# Shaping a minibinder against a DUF3168 protein

The target is a DUF3168 domain-containing protein from Rhizobiaceae. Its site consists mainly of strands carrying aromatic and aliphatic side chains, with polar loops and charged residues alongside.

Target sequence: MEEAITALLLADARVRHLISDRIHWGRLPQGASSTAYGILQVVSSQPDITNSGRSGLERVRLQVDGYAKSALLARNIADAITSVIEGARGERSGIMFKGGFIEDRRDFQPDGAAGNQLYRRSTDIFVWYSN

Starting 92-residue binder: NVEVIENKKAPPPDQEEGYVLVRVDTAKYSKRQLRKYMELLIDILLDEKGLNAIWVDVHRKHLEEAKRVAEGKVKAKIYPIGDYYRIILRRL

Folding the sequences together gives this model.
């Protein structure tokens, strides 16, 4: 699923305009020096869905973070990424996307004392898909 | 196609293949969020062939919006459970 989402994001013109290919899962790679990028991670959630097992339908909760030197750019990055995921329909890389639902958004300011130089927009999105 | 069943307890979740029970805290959703949420679940139900039903719990404040979203699109049986309604969505 992660590879399919990455492919969708890298095919999107707005995402490419804002952050090029700077999409990372989990954490920023060691040695990266960019000041504008996106981080995605699968968030472990309590089972709030029971599936009888006959359908291949799955749901994940993602945390999408946009990082930038300004709050506006961080929000634009996160919003561009989540807009692509929210509208995802159809087959990509063996995954049939069924859609997404944005549940929550949070904004964080830089904390220079902790070595944090960037604004962050964090968005939680459910993604429904089948294999 | 939408039936509110006030005088019976919600059935236990069906453990047979082909259903999904969704339990998300909808109490904090706005009316617009609830509508978008249910529209997505209905779209999934209508598109996913192996899925016979979606069971979703919605906060009682959302009853009228949930009924409105389901009307004309799917069968819905709606049962009270405390502060929530359990809604069983099936294709027409």
């Amino acid at each position: 699923m992660e590879e399919a989402i990455t492919a969708l994001l890298l095919a999107d013109a707005r995402v490419r305009h804002l952050i090029s290919d700077r999409i990372h899962w989990g954490r920023l790679p060691q040695g990266a020096s960019s000041t504008a990028y996106g981080i995605l991670q699968v968030v472990s959630s309590q089972p709030d869905i029971t599936n009888s097992g006959r359908s291949g339908l799955e749901r994940v909760r993602l945390q999408v973070d946009g990082y930038a030197k300004s709050a506006l750019l961080a929000r634009n990055i996160a919003d561009a990424i989540t807009s692509v995921i929210e509208g995802a329909r159809g087959e990509r890389s063996g995954i049939m996307f069924k859609g997404g639902f944005i549940e929550d958004r949070r904004d964080f300011q830089p904390d220079g004392a902790a070595g944090n130089q960037l604004y962050r927009r964090s968005t939680d999105i459910f993604v429904w898909y089948s294999n | 196609n939408v039936e509110v069943i006030e005088n019976k307890k919600a059935p236990p979740p069906d453990q047979e293949e082909g259903y999904v029970l969704v339990r998300v805290d909808t109490a904090k959703y706005s009316k617009r969020q609830l509508r978008k949420y249910m529209e997505l679940l209905i779209d999934i139900l209508l598109d996913e062939k192996g899925l016979n039903a979606i069971w979703v719990d919605v906060h009682r404040k959302h009853l009228e919006e949930a009924k409105r979203v389901a009307e004309g699109k799917v069968k819905a049986k709606i049962y009270p459970i405390g502060d929530y309604y359990r809604i069983i969505l099936r294709r027409l």

The binder's second strand pairs with the target backbone at Thr50 and Ser52, while its first helix lies across target Lys98, Phe101 and Trp128. All structures and outcomes here come from computer prediction, with nothing measured in a lab. Each round makes swaps in the baseline, the best design so far.

## 1. Three loop positions

What follows from R23K/G50K/N52D? Predicted affinity increases, and this becomes the baseline. Binder Asp52 forms a new salt bridge with target Arg54, and Lys50 rests against target Arg54 and Ser55, which glycine only grazed. Lys23 trades a backbone hydrogen bond to target Asp48 for packing. Better engagement of Arg54 may explain the gain, though no swap is tested alone.

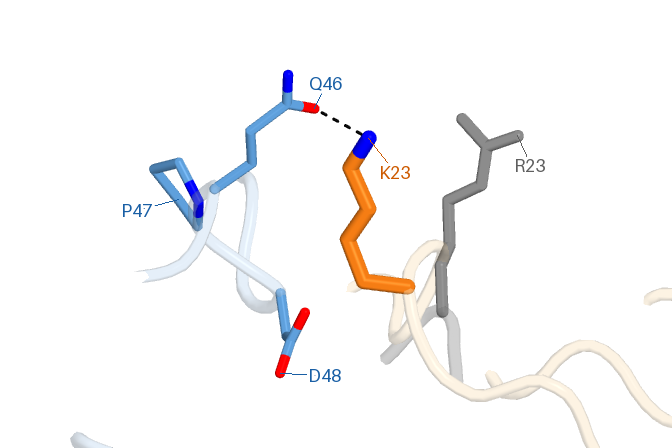
R23K near target Asp48, with the old binder overlaid on the new pose, the old side chain gray, the new orange and target residues blue. Only one of the repeated predictions is pictured each time, with dashes for its possible hydrogen bonds; the discussion ignores those that don't recur across predictions.

## 2. Proline and arginine

How does D47P/K50R fare? The model finds it far less likely to bind. Binder Asp47's salt bridge to target Lys98 disappears, and Leu40 and Leu41 lose packing, perhaps because proline distorts their helix. Arg50 gains a hydrogen bond to the backbone of target Ser55, apparently too little compensation.

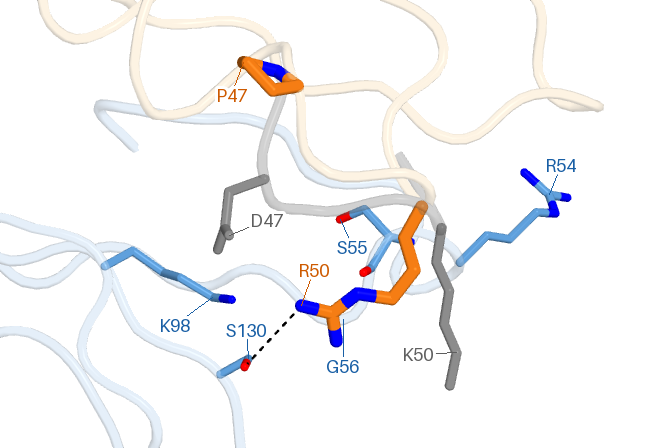
D47P/K50R with target Arg54, Ser55 and Lys98.

## 3. Two rings and a methionine

Does P13Y/E17W/I44M help? It is expected to be a weaker binder. Trp17 lies against target Arg54, but binder Asp52 loses its bridge there, and Tyr13 finds no lasting partner. Met44 gives up isoleucine's contact with target Leu57, suggesting that the branched shape fits better.

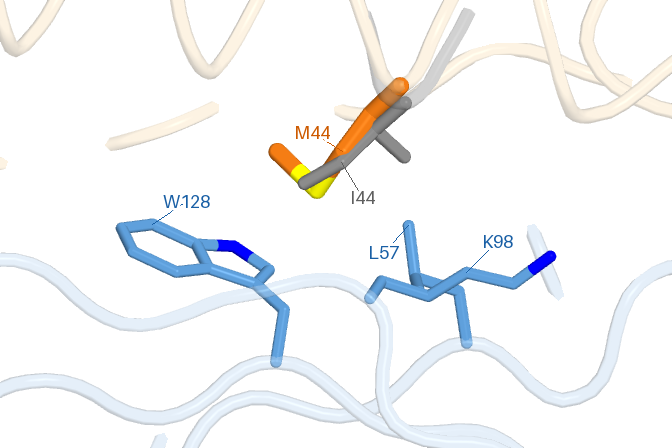
I44M among target Leu57, Lys98 and Trp128.

## 4. Charges for hydrophobic residues

What about L21K/V24D? Predicted affinity increases greatly, and both swaps join the baseline. In the binder's loop, Asp24 keeps valine's contact with target Phe126 and adds a salt bridge to target Arg59, which seems to outweigh repulsion from the target's Asp48 and Glu103. Lys21 pairs with target Thr50 where leucine only brushed the surface, though this backbone bond requires no particular side chain.

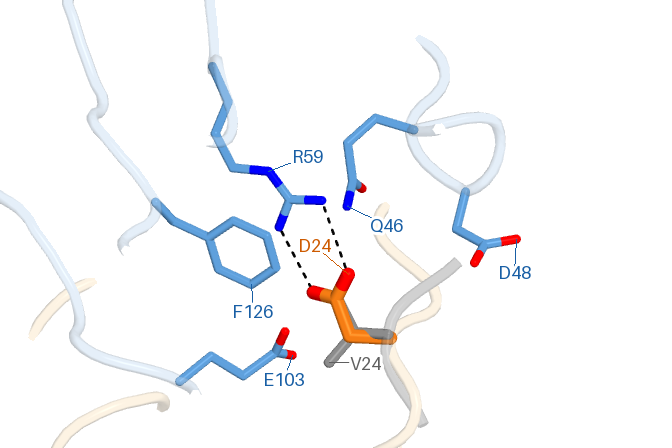
V24D with target Asp48, Arg59, Glu103 and Phe126.

## 5. Larger aromatics

Is Q15W/I44F an improvement? Predicted affinity decreases sharply. Trp15 loses glutamine's backbone hydrogen bond to target Arg54. Phe44 touches the same residues as isoleucine, yet the binder's strand loses packing against target Ile49 and Ser52. Extra bulk may shift how the binder sits.

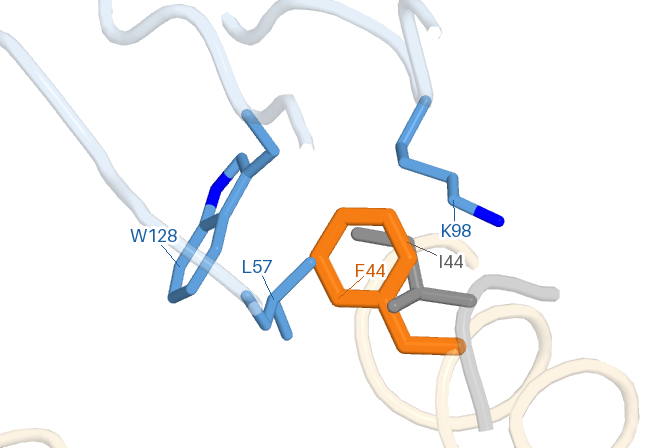
I44F among target Leu57, Lys98 and Trp128.

## 6. Replacing two glutamates

What does E17T/E48R do? Predicted affinity is about unchanged, so the baseline stays. Thr17 preserves the backbone bond to target Ser52. Arg48 replaces a salt bridge to target Lys98 with a like-charge encounter, but hydrogen bonds to target Ser55 and Ser130, plausibly an even trade.

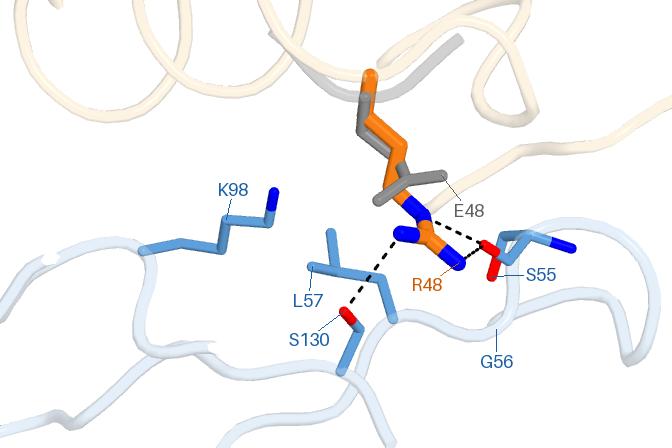
E48R with target Ser55, Lys98 and Ser130.

## 7. Loops and helix together

Where does Q15P/D25N/Y37L lead? By the model, binding is much less likely. Previously, Gln15 bonded to target Arg54, Tyr37 rested on target Phe101, and Asp25 had no stable partner. The variant cannot be placed reliably, so its contacts offer no explanation.

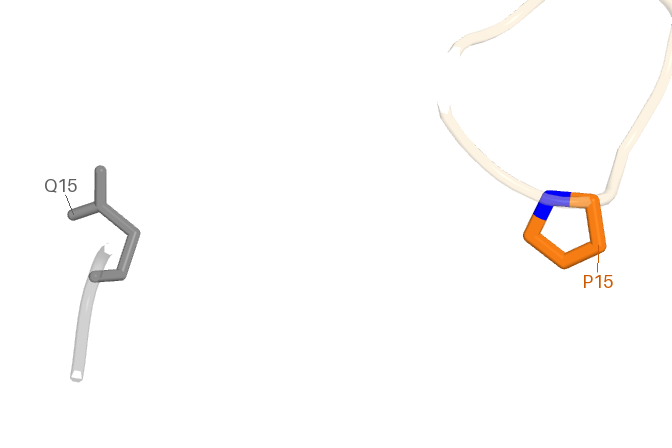
Q15P overlaid on the earlier pose, with no target residue near enough to draw.

## 8. One helical turn apart

How does the binder take K36R/L40A? Predicted affinity decreases. Arg36 still touches target Phe101 but lacks lysine's salt bridge to target Glu86. Ala40 loses leucine's contacts with target Gly99, Gly100 and Trp128. Glycines have no side chain to meet a partner halfway, so alanine is probably too short.

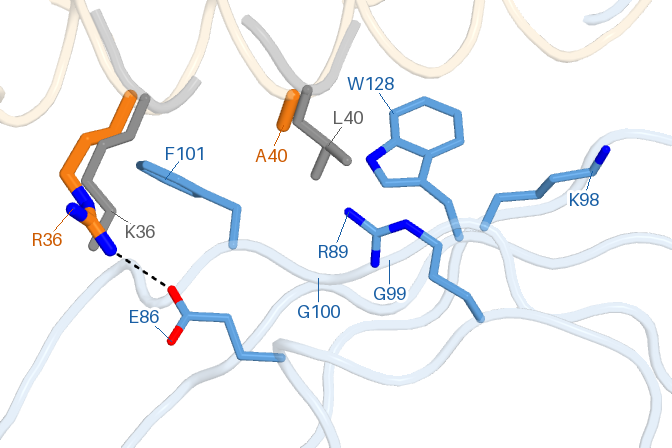
K36R/L40A with target Glu86, Gly99, Gly100, Phe101 and Trp128.

## 9. Around the strand's end

And K21L/K23Y/D24Q? A much weaker binder is expected. Leu21 retains the pairing with target Thr50, while Tyr23 exchanges a backbone bond to target Asp48 for one to Arg59. Gln24 hydrogen bonds to target Glu103 but, being neutral, forfeits the Arg59 salt bridge, a likely part of the cost.

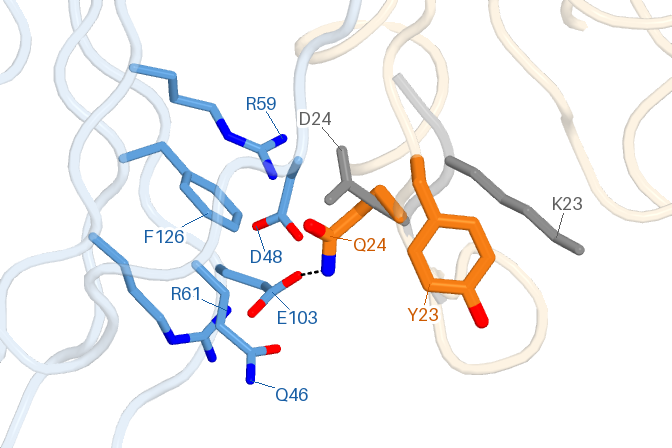
K23Y/D24Q with target Asp48, Arg59, Glu103 and Phe126.

## 10. Changing side-chain shapes

What comes of Y29L/L40I/K50N? The model rates it less likely to bind. Leu29 keeps target Phe101 but loses tyrosine's packing and hydrogen bond with target Glu103. Ile40 meets Phe101 instead of the target's glycines and Trp128. Either loss could matter, whereas Asn50 preserves contact with target Ser55.

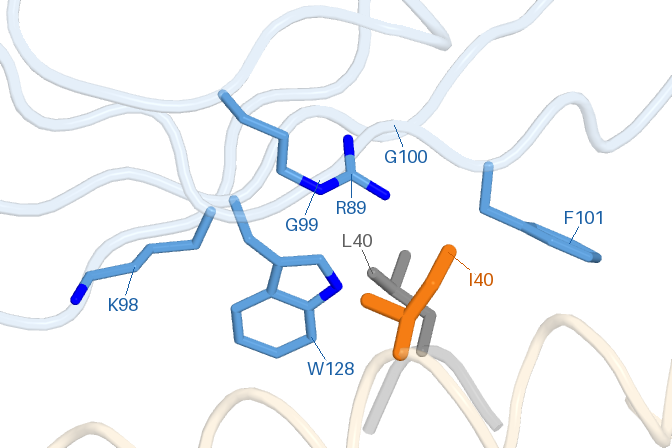
L40I near target Gly99, Gly100, Phe101 and Trp128.

## 11. A glycine and two tyrosines

Does G18E/Y29I/Y37I pay off? Predicted affinity decreases steeply. Glu18 bonds extensively along target Ser52 to Ser55, a loop glycine hardly reached, but binder Tyr19 loses its backbone pairing there. Ile29 abandons target Phe101 and Glu103, although Ile37 still meets Phe101. The new contacts seem not to repay those lost.

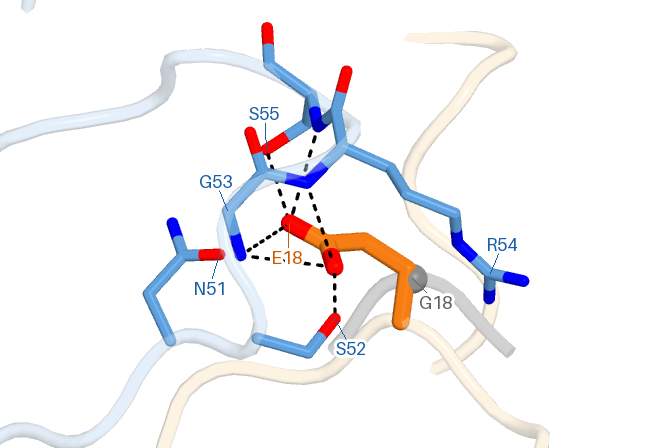
G18E beside target Ser52, Gly53, Arg54 and Ser55.

## 12. Two acidic positions

What happens with E17D/D24Y? Binding becomes far less likely in the model. Asp17 loses the backbone bond to target Ser52, as does binder Tyr19. Tyr24 stays against target Phe126 without bridging to Arg59, again suggesting that packing alone serves this position less well.

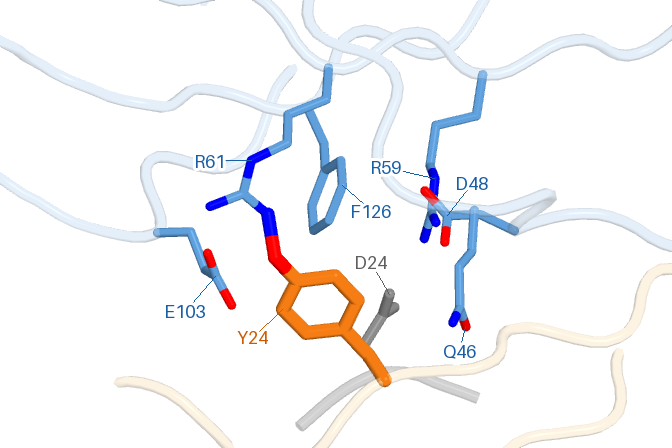
D24Y with target Arg59 and Phe126.

## 13. A shorter acid and a reversed charge

How does E17D/K23E compare? Predicted affinity holds roughly level, and the baseline stands. Binder residues 17 and 19 again lose their bonds to target Ser52, and Glu23 lets go of target Asp48. Since E17D is tolerated here, D24Y is the likelier cause of the previous round's drop.

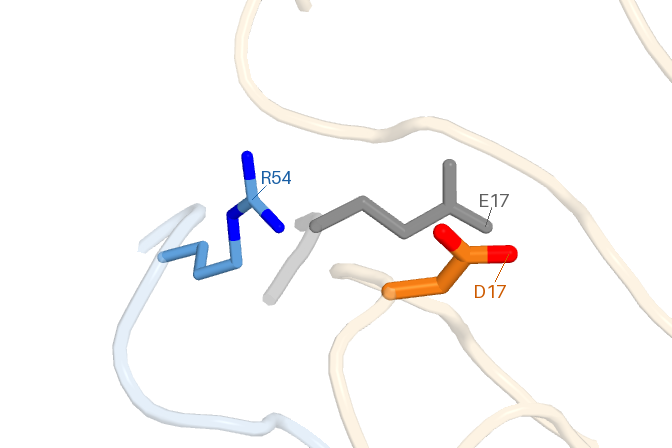
E17D near target Arg54.

## 14. Along the strand

Does Q15K/Y19V/K21L shift the balance? It is about as likely to bind, by the model, and is not adopted. Lys15 loses the bond to target Arg54 and Val19 only skims target Ser52, so those contacts appear dispensable. Leu21 pairs with target Thr50 just as lysine does.

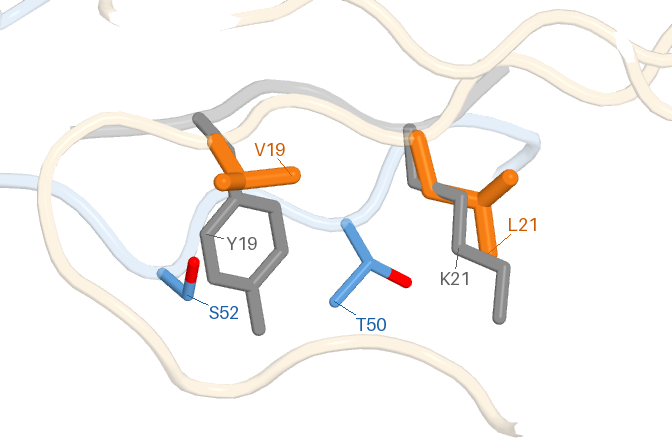
Y19V/K21L with target Thr50 and Ser52.

## 15. One tyrosine out, another in

What of Y19A/K36Y/L51I? Expected binding strength is similar, leaving the baseline in place. Ala19 loses the pairing with target Ser52, and Ile51 keeps target Leu57 while leaving Ser55. Tyr36 replaces the salt bridge to target Glu86 with a hydrogen bond and packing, which may be an adequate substitute.

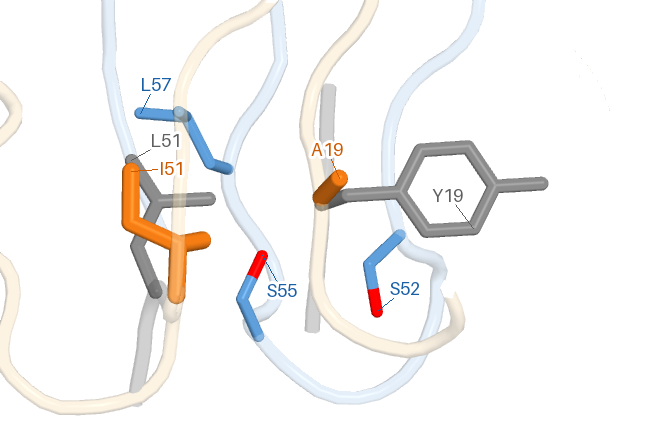
Y19A/L51I with target Ser52, Ser55 and Leu57.

## 16. Three aliphatic side chains

Does E16V/K21L/L34I make a difference? Predicted affinity hardly moves, and the baseline remains. Val16 loses a salt bridge to target Arg54, and binder position 34 has no lasting contact either way. Leu21 keeps the backbone bond to target Thr50 and adds packing. Its repeated tolerance points to Asp24 as the main source of round 4's gain.

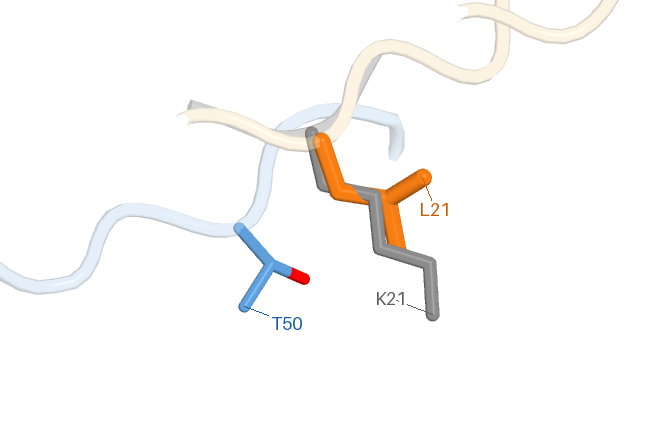
K21L beside target Thr50.

## What does this target want?

The best design carries L21K/R23K/V24D/G50K/N52D, from rounds 1 and 4. It has a confidently modelled interface and is expected to be a far stronger binder than the start.

Final sequence: NVEVIENKKAPPPDQEEGYVKVKDDTAKYSKRQLRKYMELLIDILLDEKKLDAIWVDVHRKHLEEAKRVAEGKVKAKIYPIGDYYRIILRRL

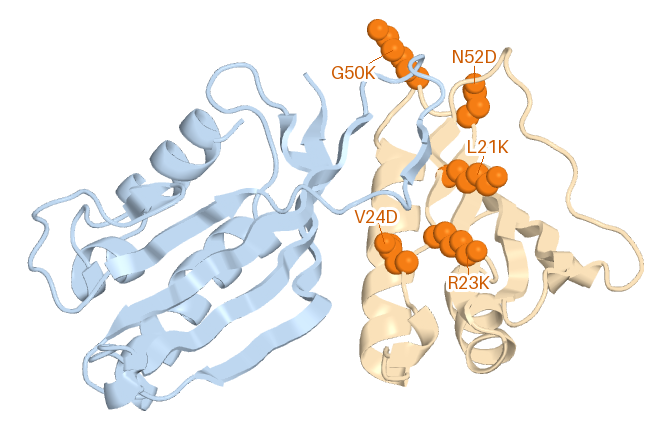
The final complex, with the target pale blue, the binder pale orange and side chains changed from the start as orange spheres.

The predictions favor a binder strand that pairs with target Thr50 and sets Val20 and Val22 against target Ile49 and Trp128, followed by Asp24 facing target Arg59. On the helix, they favor aliphatic Leu40 over the target's glycines, with Leu41 and Ile44 against Trp128. Binder Tyr29 and Tyr37 cover target Phe101, while Asp47 complements target Lys98 and a hydrogen-bond donor at binder position 36 meets target Glu86. Binder positions 19, 21 and 48 appear more forgiving.

Because the swaps come in groups, individual preferences remain inferences. The predictions argue against neutralizing binder position 24, putting proline in the helix, shortening or reshaping Leu40, placing methionine or phenylalanine at 44, and trading Tyr29 or Tyr37 for aliphatic residues.